Scientist: The target is a DUF7684 family protein from Mucilaginibacter: MEELGVINNRKLSYQKYATDINWEQAPPNSNWVAVVVVNDSNRSVLRELSNKLINSNACYVCCAGLQSELLHDMIDDEIVFREVDIENSHLPPFDIITTWDTNIDDALWYAVFTAKHDTEIIDVVVCSDTTNLDIEERVRILKEPIK

The starting binder is a nanobody, numbered sequentially along its chain rather than by an antibody scheme: QVQLVESGGGLVQAGDSLRLSCAASGRTDDISRMAWFRQAPGKEREFVAAINLNTGSTYYADSVRGRFTISKDNAKNTVNLRMNSLKSEDTAIYYCAAKERGRSIRVLNTKRWAYWGQGTQVTVSS

Structure prediction before any mutation:
């Protein structure tokens, strides 16, 4: 996991998605936001992502990119499925809030400056299905004063 | 804001069927999920069924699974609850509820729902 610095008292990290990611054994702090960029993933990858995010107690999931609405809906439906249809399934001790935005930079801004949860957000983890995200440039722009 | 209006309640015999409707009006683009809850005298309001307005996915409480069907009519901004094989235990005030996009997605906790209808009485006589 690549550390990108601290903005708005939130520690930013980046990780390209891989099926061996194990946030359950080495999660970010329990007060973390995921910015999940998905542009060209098959449904099995999106379902795997949804399950890992819920299992690792992300408190806020900002879905971004071309598949952002699809992933948002998949996470929402999985949470309700676990709450209603299966006994003793894992759900975190707080509500998971989900959003979607096709614009990646807007999703990043939201996760760093706008997203609020009942607990203080300390960590923002950016995860992407692509290597061409140019995350360092997007973070540099995020640090510039708004004009 | 969103306004919800239930209709279709009434008095029926055990074993009968009944169809409830909930019409949503106002800023309906802001809602992502609709549900039915019910409250029997002296009991807490309990979850009955929910539908994701975008995906069409449906979810049911165990007590109604296989007997009740929630569905949506996109043309009329209406959510319906078809109730088959009614039992005296189904007697309650039935409430329509809606959630805003980007809000808590848990469905069992009544405090997580932003909009509520006035309710419609269903009475099942044995």
């Amino acid at each position: 996991m690549e550390e990108l610095g601290v903005i708005n008292n939130r520690k930013l990290s980046y990780q390209k998605y891989a099926t061996d990611i194990n946030w359950e054994q080495a999660p970010p702090n329990s007060n973390w936001v995921a910015v999940v960029v998905v542009n060209d993933s098959n449904r099995s990858v999106l379902r795997e992502l949804s399950n890992k995010l819920i299992n690792s107690n992300a408190c806020y999931v900002c879905c971004a990119g071309l598949q952002s609405e699809l992933l948002h809906d998949m996470i929402d439906d999985e949470i309700v499925f676990r709450e209603v249809d299966i006994e003793n399934s894992h759900l975190p001790p707080f509500d998971i809030i989900t959003t979607w935005d096709t614009n990646i930079d807007d999703a990043l801004w939201y996760a760093v400056f706008t997203a609020k949860h009942d607990t203080e957000i300390i960590d923002v983890v950016v995860c992407s299905d692509t290597t061409n995200l140019d995350i360092e440039e997007r973070v540099r722009i995020l640090k510039e004063p708004i004009k | 804001q969103v306004q919800l209006v239930e209709s279709g309640g009434g008095l029926v015999q055990a074993g009968d069927s009944l169809r409830l409707s909930c019409a949503a009006s106002g800023r309906t683009d802001d809602i992502s999920r609709m549900a039915w809850f019910r409250q029997a005298p002296g009991k807490e309001r309990e979850f009955v069924a929910a539908i994701n307005l975008n995906t069409g996915s449906t979810y049911y409480a165990d007590s109604v699974r296989g007997r009740f069907t929630i569905s949506k009519d996109n043309a009329k901004n209406t959510v319906n609850l078809r109730m088959n094989s009614l039992k005296s235990e189904d007697t309650a005030i039935y409430y329509c509820a809606a959630k805003e996009r980007g809000r808590s997605i848990r469905v069992l906790n009544t405090k997580r729902w932003a909009y509520w209808g006035q309710g419609t009485q269903v009475t099942v006589s044995s």

Where do they meet?

Colleague: The nanobody's CDR2 lies against a target helix carrying acidic D73, D76 and D77 beside hydrophobic V80, F81 and V84. CDR3 reaches the target's E83 and the loop from L91 to D95. All structures and binding effects here are computed, and would need confirming by experiment.

Scientist: The binder's G102, in CDR3, only grazes the target's I97 and T98. Is G102I an improvement on the starting design?

Colleague: No, it's a predicted step backward. Isoleucine finds no steady partner, and the binder's S104 stops packing against the target's D95. A branched side chain may restrict a loop that needs glycine's flexibility.

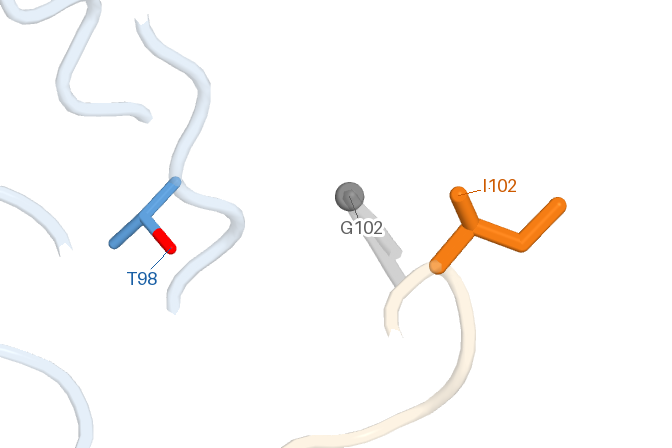
G102I near the target's T98, with the old side chain gray, the new one orange and target residues blue. Throughout, dashed lines are the polar contacts of just the one model drawn; a bond that most other predictions lack is treated as absent in the text.

Scientist: Next door, R101 rests against the target's W100. What does R101N do to binding?

Colleague: Decline, by prediction. Asparagine merely brushes the target's H72. It probably lacks the reach and charge that suit arginine to this acidic surface.

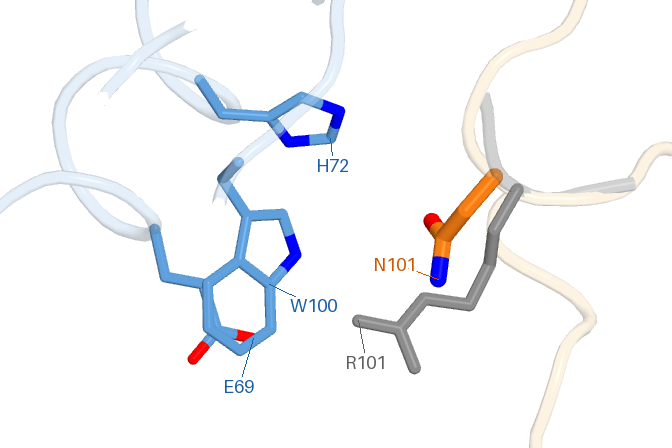
R101N with the target's E69, H72 and W100.

Scientist: In CDR2, N54 lightly touches the target's E69 and D73. Does N54S hurt?

Colleague: Yes, it's expected to hurt binding. Serine only skims D73, while the binder's N52 and Y59 lose their packing on the target's D77. Perhaps asparagine helps shape CDR2.

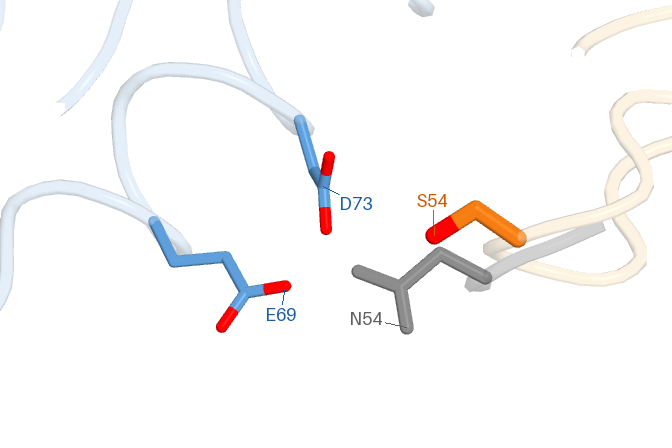
N54S with the target's E69 and D73.

Scientist: V107, in CDR3, sits against the target's V80, and its backbone hydrogen-bonds to E83. Would V107W make a stronger or weaker binder?

Colleague: Weaker, in the prediction. Tryptophan keeps those contacts and adds a hydrogen bond to the target's D76. However, the binder's R33 trades D77 for D73 and D76, and its S104 lets go of D95. The large ring seems to displace its neighbours.

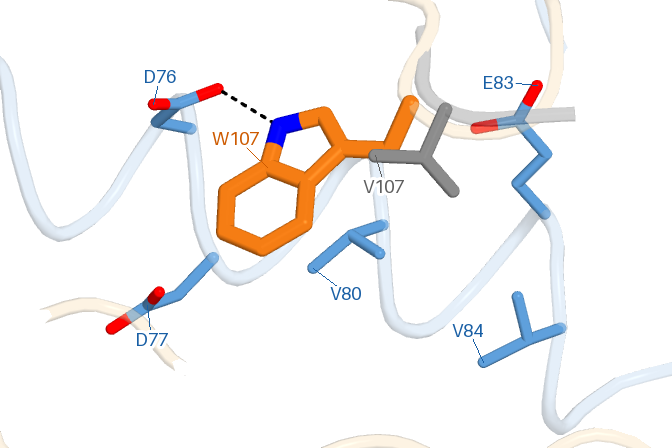
V107W with the target's D76, D77, V80, E83 and V84.

Scientist: CDR3's R106 lies along the target's E83 and L91, hydrogen-bonding to the backbone of P92 and F94. How does R106M affect recognition when paired with R101L, at the arginine touching the target's W100?

Colleague: Predicted recognition suffers. Methionine packs broadly, from the target's I79 to I96, but cannot donate those hydrogen bonds, and leucine loses W100. Removing positive charge may matter too, though the mutations can't be judged separately.

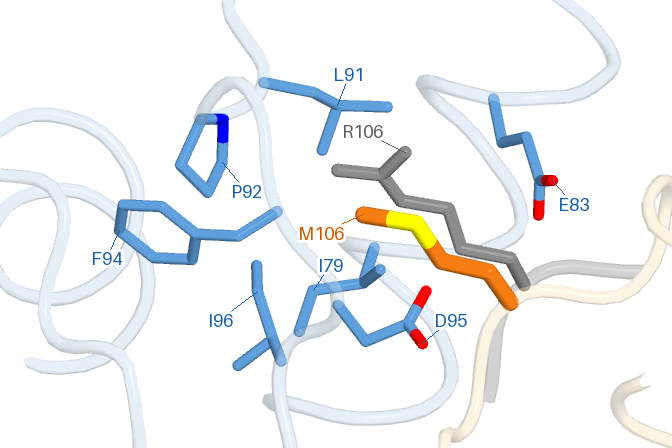
R106M with the target's I79, E83, L91, P92 and F94 to I96.

Scientist: Later in CDR3, R112 forms a salt bridge with the target's D95. Is R112Y an improvement?

Colleague: No, it's modelled as a step backward. Tyrosine still leans on D95, but a neutral ring apparently cannot replace the charge pairing.

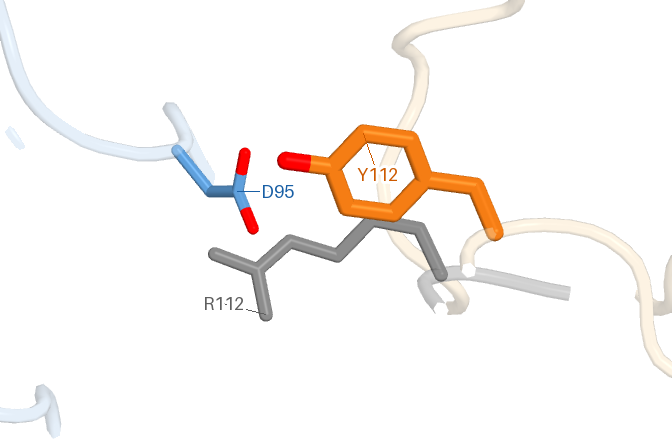
R112Y with the target's D95.

Scientist: The binder's S104 hydrogen-bonds to and packs against that same D95, while R106 grips the target loop's backbone. A verdict on S104T with R106N?

Colleague: Decline, and a steep one by prediction. No reliable binding arrangement emerges, so new contacts can't be read. Asparagine may be too short to reach the loop, but threonine could contribute as well.

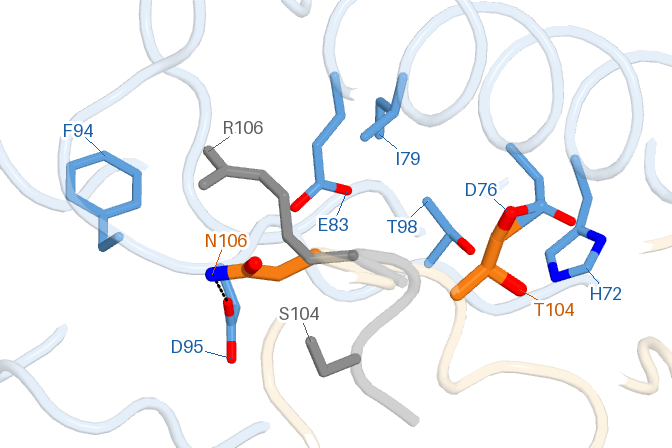
R106N and S104T with target residues including E83, F94 and D95.

Scientist: R33, in CDR1, makes a salt bridge with the target's D77. Does R33F hurt binding?

Colleague: No, it's predicted to help, and this variant becomes the working design. Phenylalanine packs against the target's V80, while the binder's R101 gains a salt bridge with the target's E69. Covering a hydrophobic spot seems worth more than pairing with D77, which already has hydrogen-bond partners in CDR2.

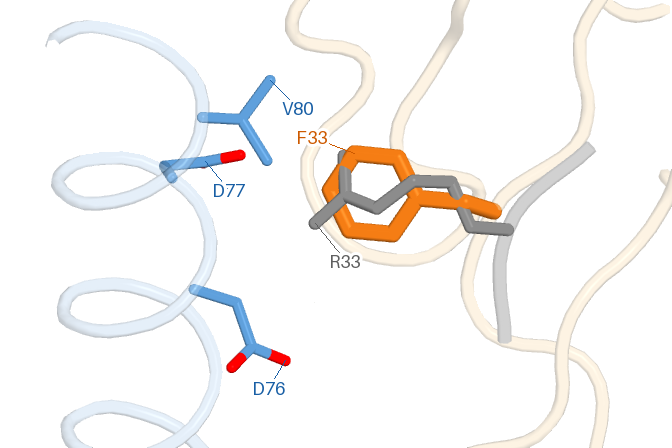
R33F with the target's D76, D77 and V80.

Scientist: The binder's G102 now grazes the target's H72, I97 and T98, and V107 still holds V80 and E83. Stronger or weaker with G102A and V107T?

Colleague: Much weaker, as modelled, and the binder shifts position. Alanine makes a backbone hydrogen bond with the target's W100, but threonine leaves V80 and E83, barely reaching the target's Y110 and T114. The binder's T55 also loses D73 and D77. Either a stiffer loop or a polar group facing V80 could be responsible.

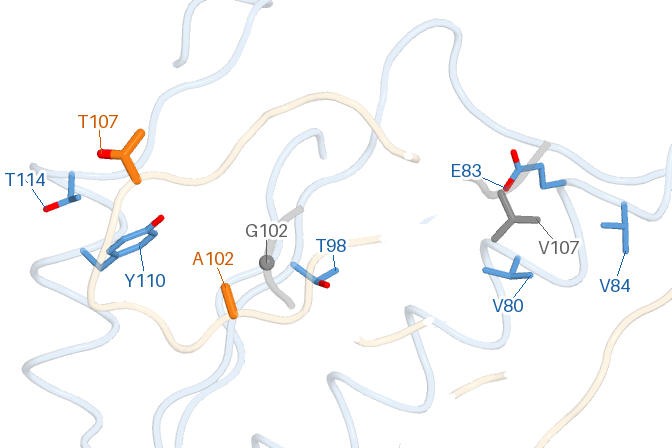
G102A and V107T with the target's V80, E83, V84, T98, Y110 and T114.

Scientist: What about recognition with R106K, replacing the arginine that spans the target's E83, L91, P92 and F94?

Colleague: Predicted recognition looks essentially the same, so the working design keeps arginine. Lysine retains the E83 packing and the hydrogen bond to P92, though it loses L91 and F94. A long, positive hydrogen-bond donor appears to be enough.

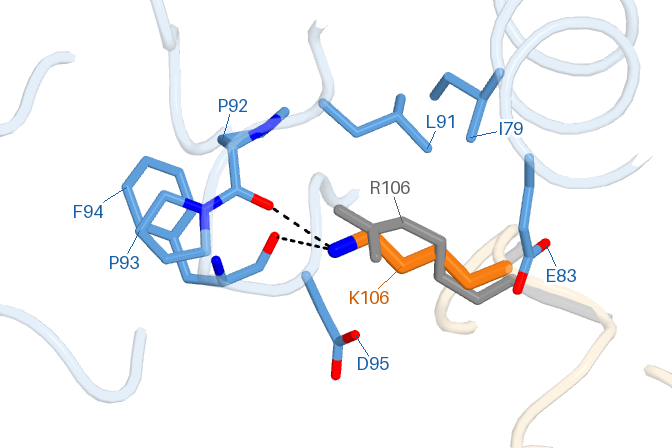
R106K with the target's I79, E83 and L91 to D95.

Scientist: The binder's F33 covers the target's V80. L108, in CDR3, packs against E83 and V84, with a backbone hydrogen bond to E83. Is F33V plus L108G an improvement?

Colleague: No, it's a large predicted step backward, with no dependable placement on the target. Both mutations strip hydrophobic bulk from the helix contact, a plausible cause, although their shares are unknown.

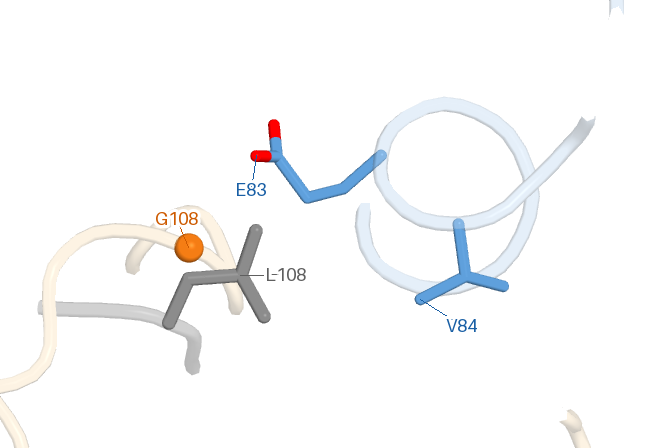
L108G with the target's E83 and V84.

Scientist: Y59, in CDR2, hydrogen-bonds to the side chain and backbone of the target's D77, and lies across V80, F81 and V84. Y59A?

Colleague: Decline, the prediction says. Alanine keeps only V84. Tyrosine probably suits this place because its hydroxyl serves the aspartate while its ring covers the hydrophobic patch.

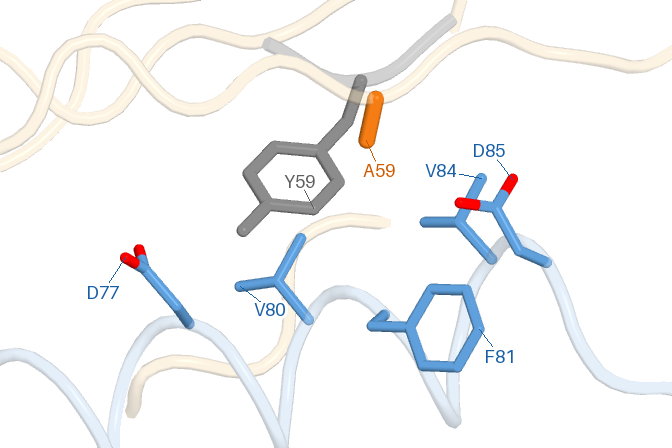
Y59A with the target's D77, V80, F81, V84 and D85.

Scientist: Does R106G hurt, given that arginine's contacts with the target's E83 and neighbouring loop?

Colleague: Yes, computed binding weakens. Glycine hardly touches E83, the loop hydrogen bonds vanish, and the binder's L108 slips off the target's V84. Compared with lysine, this suggests the position needs a side chain that spans the gap.

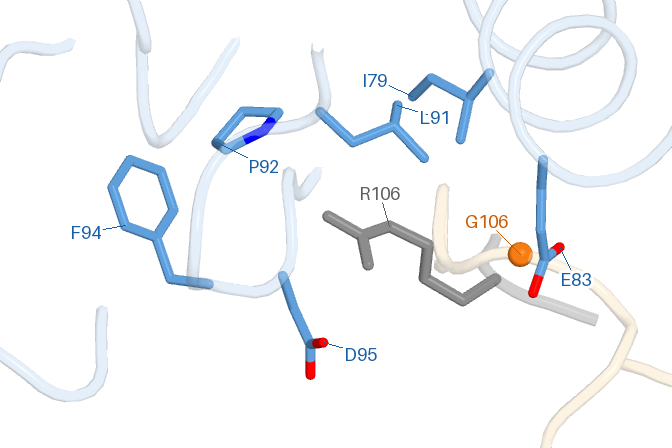
R106G with the target's I79, E83, L91, P92, F94 and D95.

Scientist: In CDR3, S104 hydrogen-bonds to the target's D95, and I105 packs against D76, I79 and V80. Would S104R with I105P be stronger or weaker?

Colleague: Stronger, by prediction, and both mutations join F33 in the working design. The new arginine forms salt bridges with the target's D95 and D118 and packs against I97. Proline keeps D76 and I79, and the binder's R106 now also pairs with D95. Added charge may suit this acidic pocket and proline may steady the loop, but neither mutation can take the credit alone.

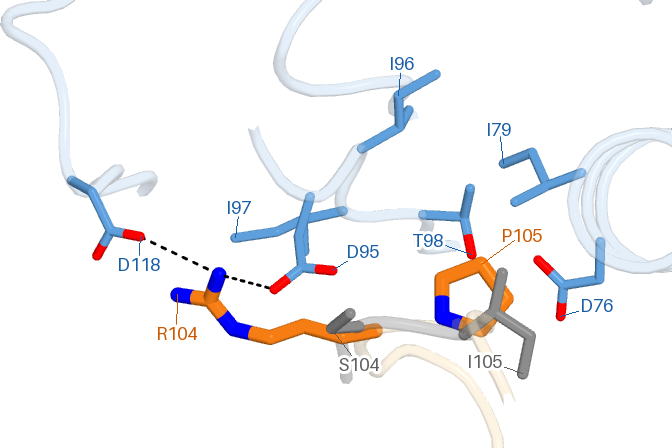
I105P and S104R with the target's D76, I79, D95 to T98 and D118.

Scientist: The binder's F33 now rests on the target's D76 and V80. How does F33H affect recognition?

Colleague: Modelled recognition suffers badly. Histidine makes no stable contact, and the binder's N52, N54 and Y59 each lose some packing. A smaller, more polar ring seems a poor cover for V80.

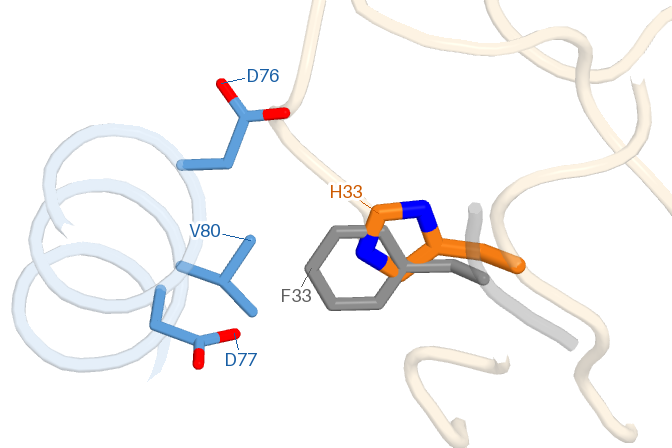
F33H with the target's D76, D77 and V80.

Scientist: The binder's F33 and Y59 both touch the target's V80, with Y59 also holding D77, F81 and V84. Is F33Y with Y59K an improvement?

Colleague: No, it's a big step backward in the prediction, with no trustworthy arrangement of the complex. Lysine removes the ring over the hydrophobic patch, and the hydroxyl added at 33 might crowd the target's D76. Either could matter.

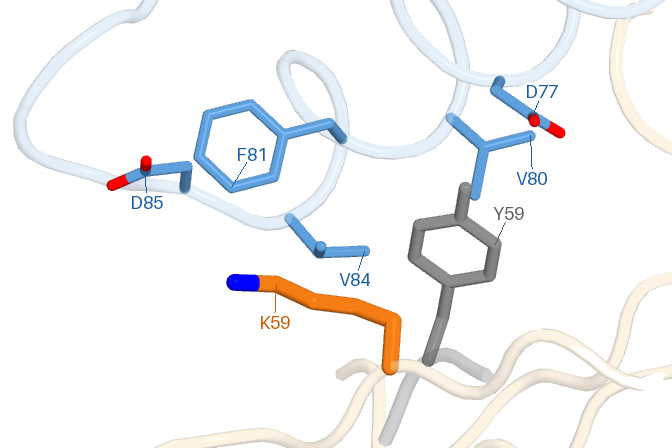
Y59K with the target's D77, V80, F81, V84 and D85.

Scientist: CDR2's N52 packs against and hydrogen-bonds to the target's D77, while V107 meets V80 and E83. A verdict on N52D with V107L?

Colleague: Decline, predicted to be severe. The binder finds no convincing position. Aspartate would face another negative charge at D77, and leucine may fit poorly where valine sat, but the effects can't be separated.

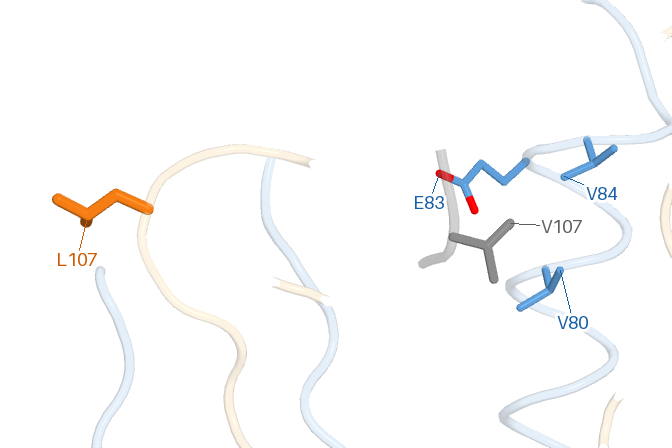
V107L, laid onto the earlier design's pose, with the target's V80, E83 and V84.

Scientist: The binder's R106 now has a salt bridge with the target's D95, alongside its E83, L91, P92 and F94 contacts. Does R106W hurt?

Colleague: Yes, it's expected to hurt binding greatly. Tryptophan packs against E83, L91 and D95 but loses the salt bridge and backbone hydrogen bonds, and the binder's R104 comes off the target's I97. Bulk seems no substitute for a flexible, charged donor.

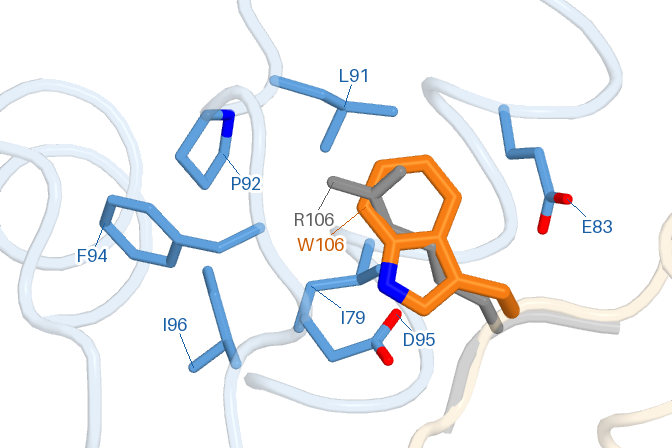
R106W with the target's I79, E83, L91, P92 and F94 to I96.

Scientist: Which design is best overall?

Colleague: The one carrying R33F, S104R and I105P. Its interface is modelled confidently, and it is predicted to bind far better than the start. Its sequence is: QVQLVESGGGLVQAGDSLRLSCAASGRTDDISFMAWFRQAPGKEREFVAAINLNTGSTYYADSVRGRFTISKDNAKNTVNLRMNSLKSEDTAIYYCAAKERGRRPRVLNTKRWAYWGQGTQVTVSS

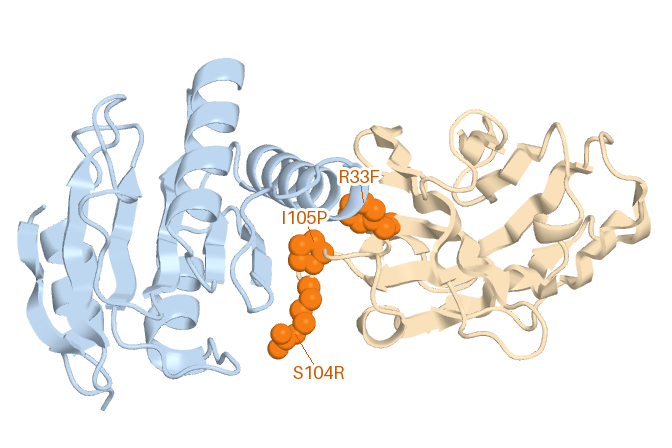
The final complex, with the target pale blue, the binder pale orange and side chains that differ from the start as orange spheres.

Scientist: So what does this target want from a binder?

Colleague: The predictions favor hydrophobic cover over the target's V80, F81 and V84, supplied by the binder's F33, Y59, V107 and L108. Beside that patch, the target's D77 takes neutral hydrogen-bond donors from the binder's N52, T55, S57 and Y59.

Around the edges, they favor long, positive side chains. The binder's R101 faces the target's E69 and D73, while R104 and R112 engage D95, with R104 also reaching D118. Binder position 106 needs to reach the target loop's backbone, and lysine did about as well as arginine in the design where it was tried. Glycine at 102 and asparagine at 54 are worth keeping despite their modest contacts, as is proline at 105 together with R104.

The predictions argue against tryptophan at 106 or 107, histidine at 33, shrinking Y59, and neutral replacements for the CDR3 arginines. Negative charge facing the target's D77 also looks risky, though it appears only alongside another mutation.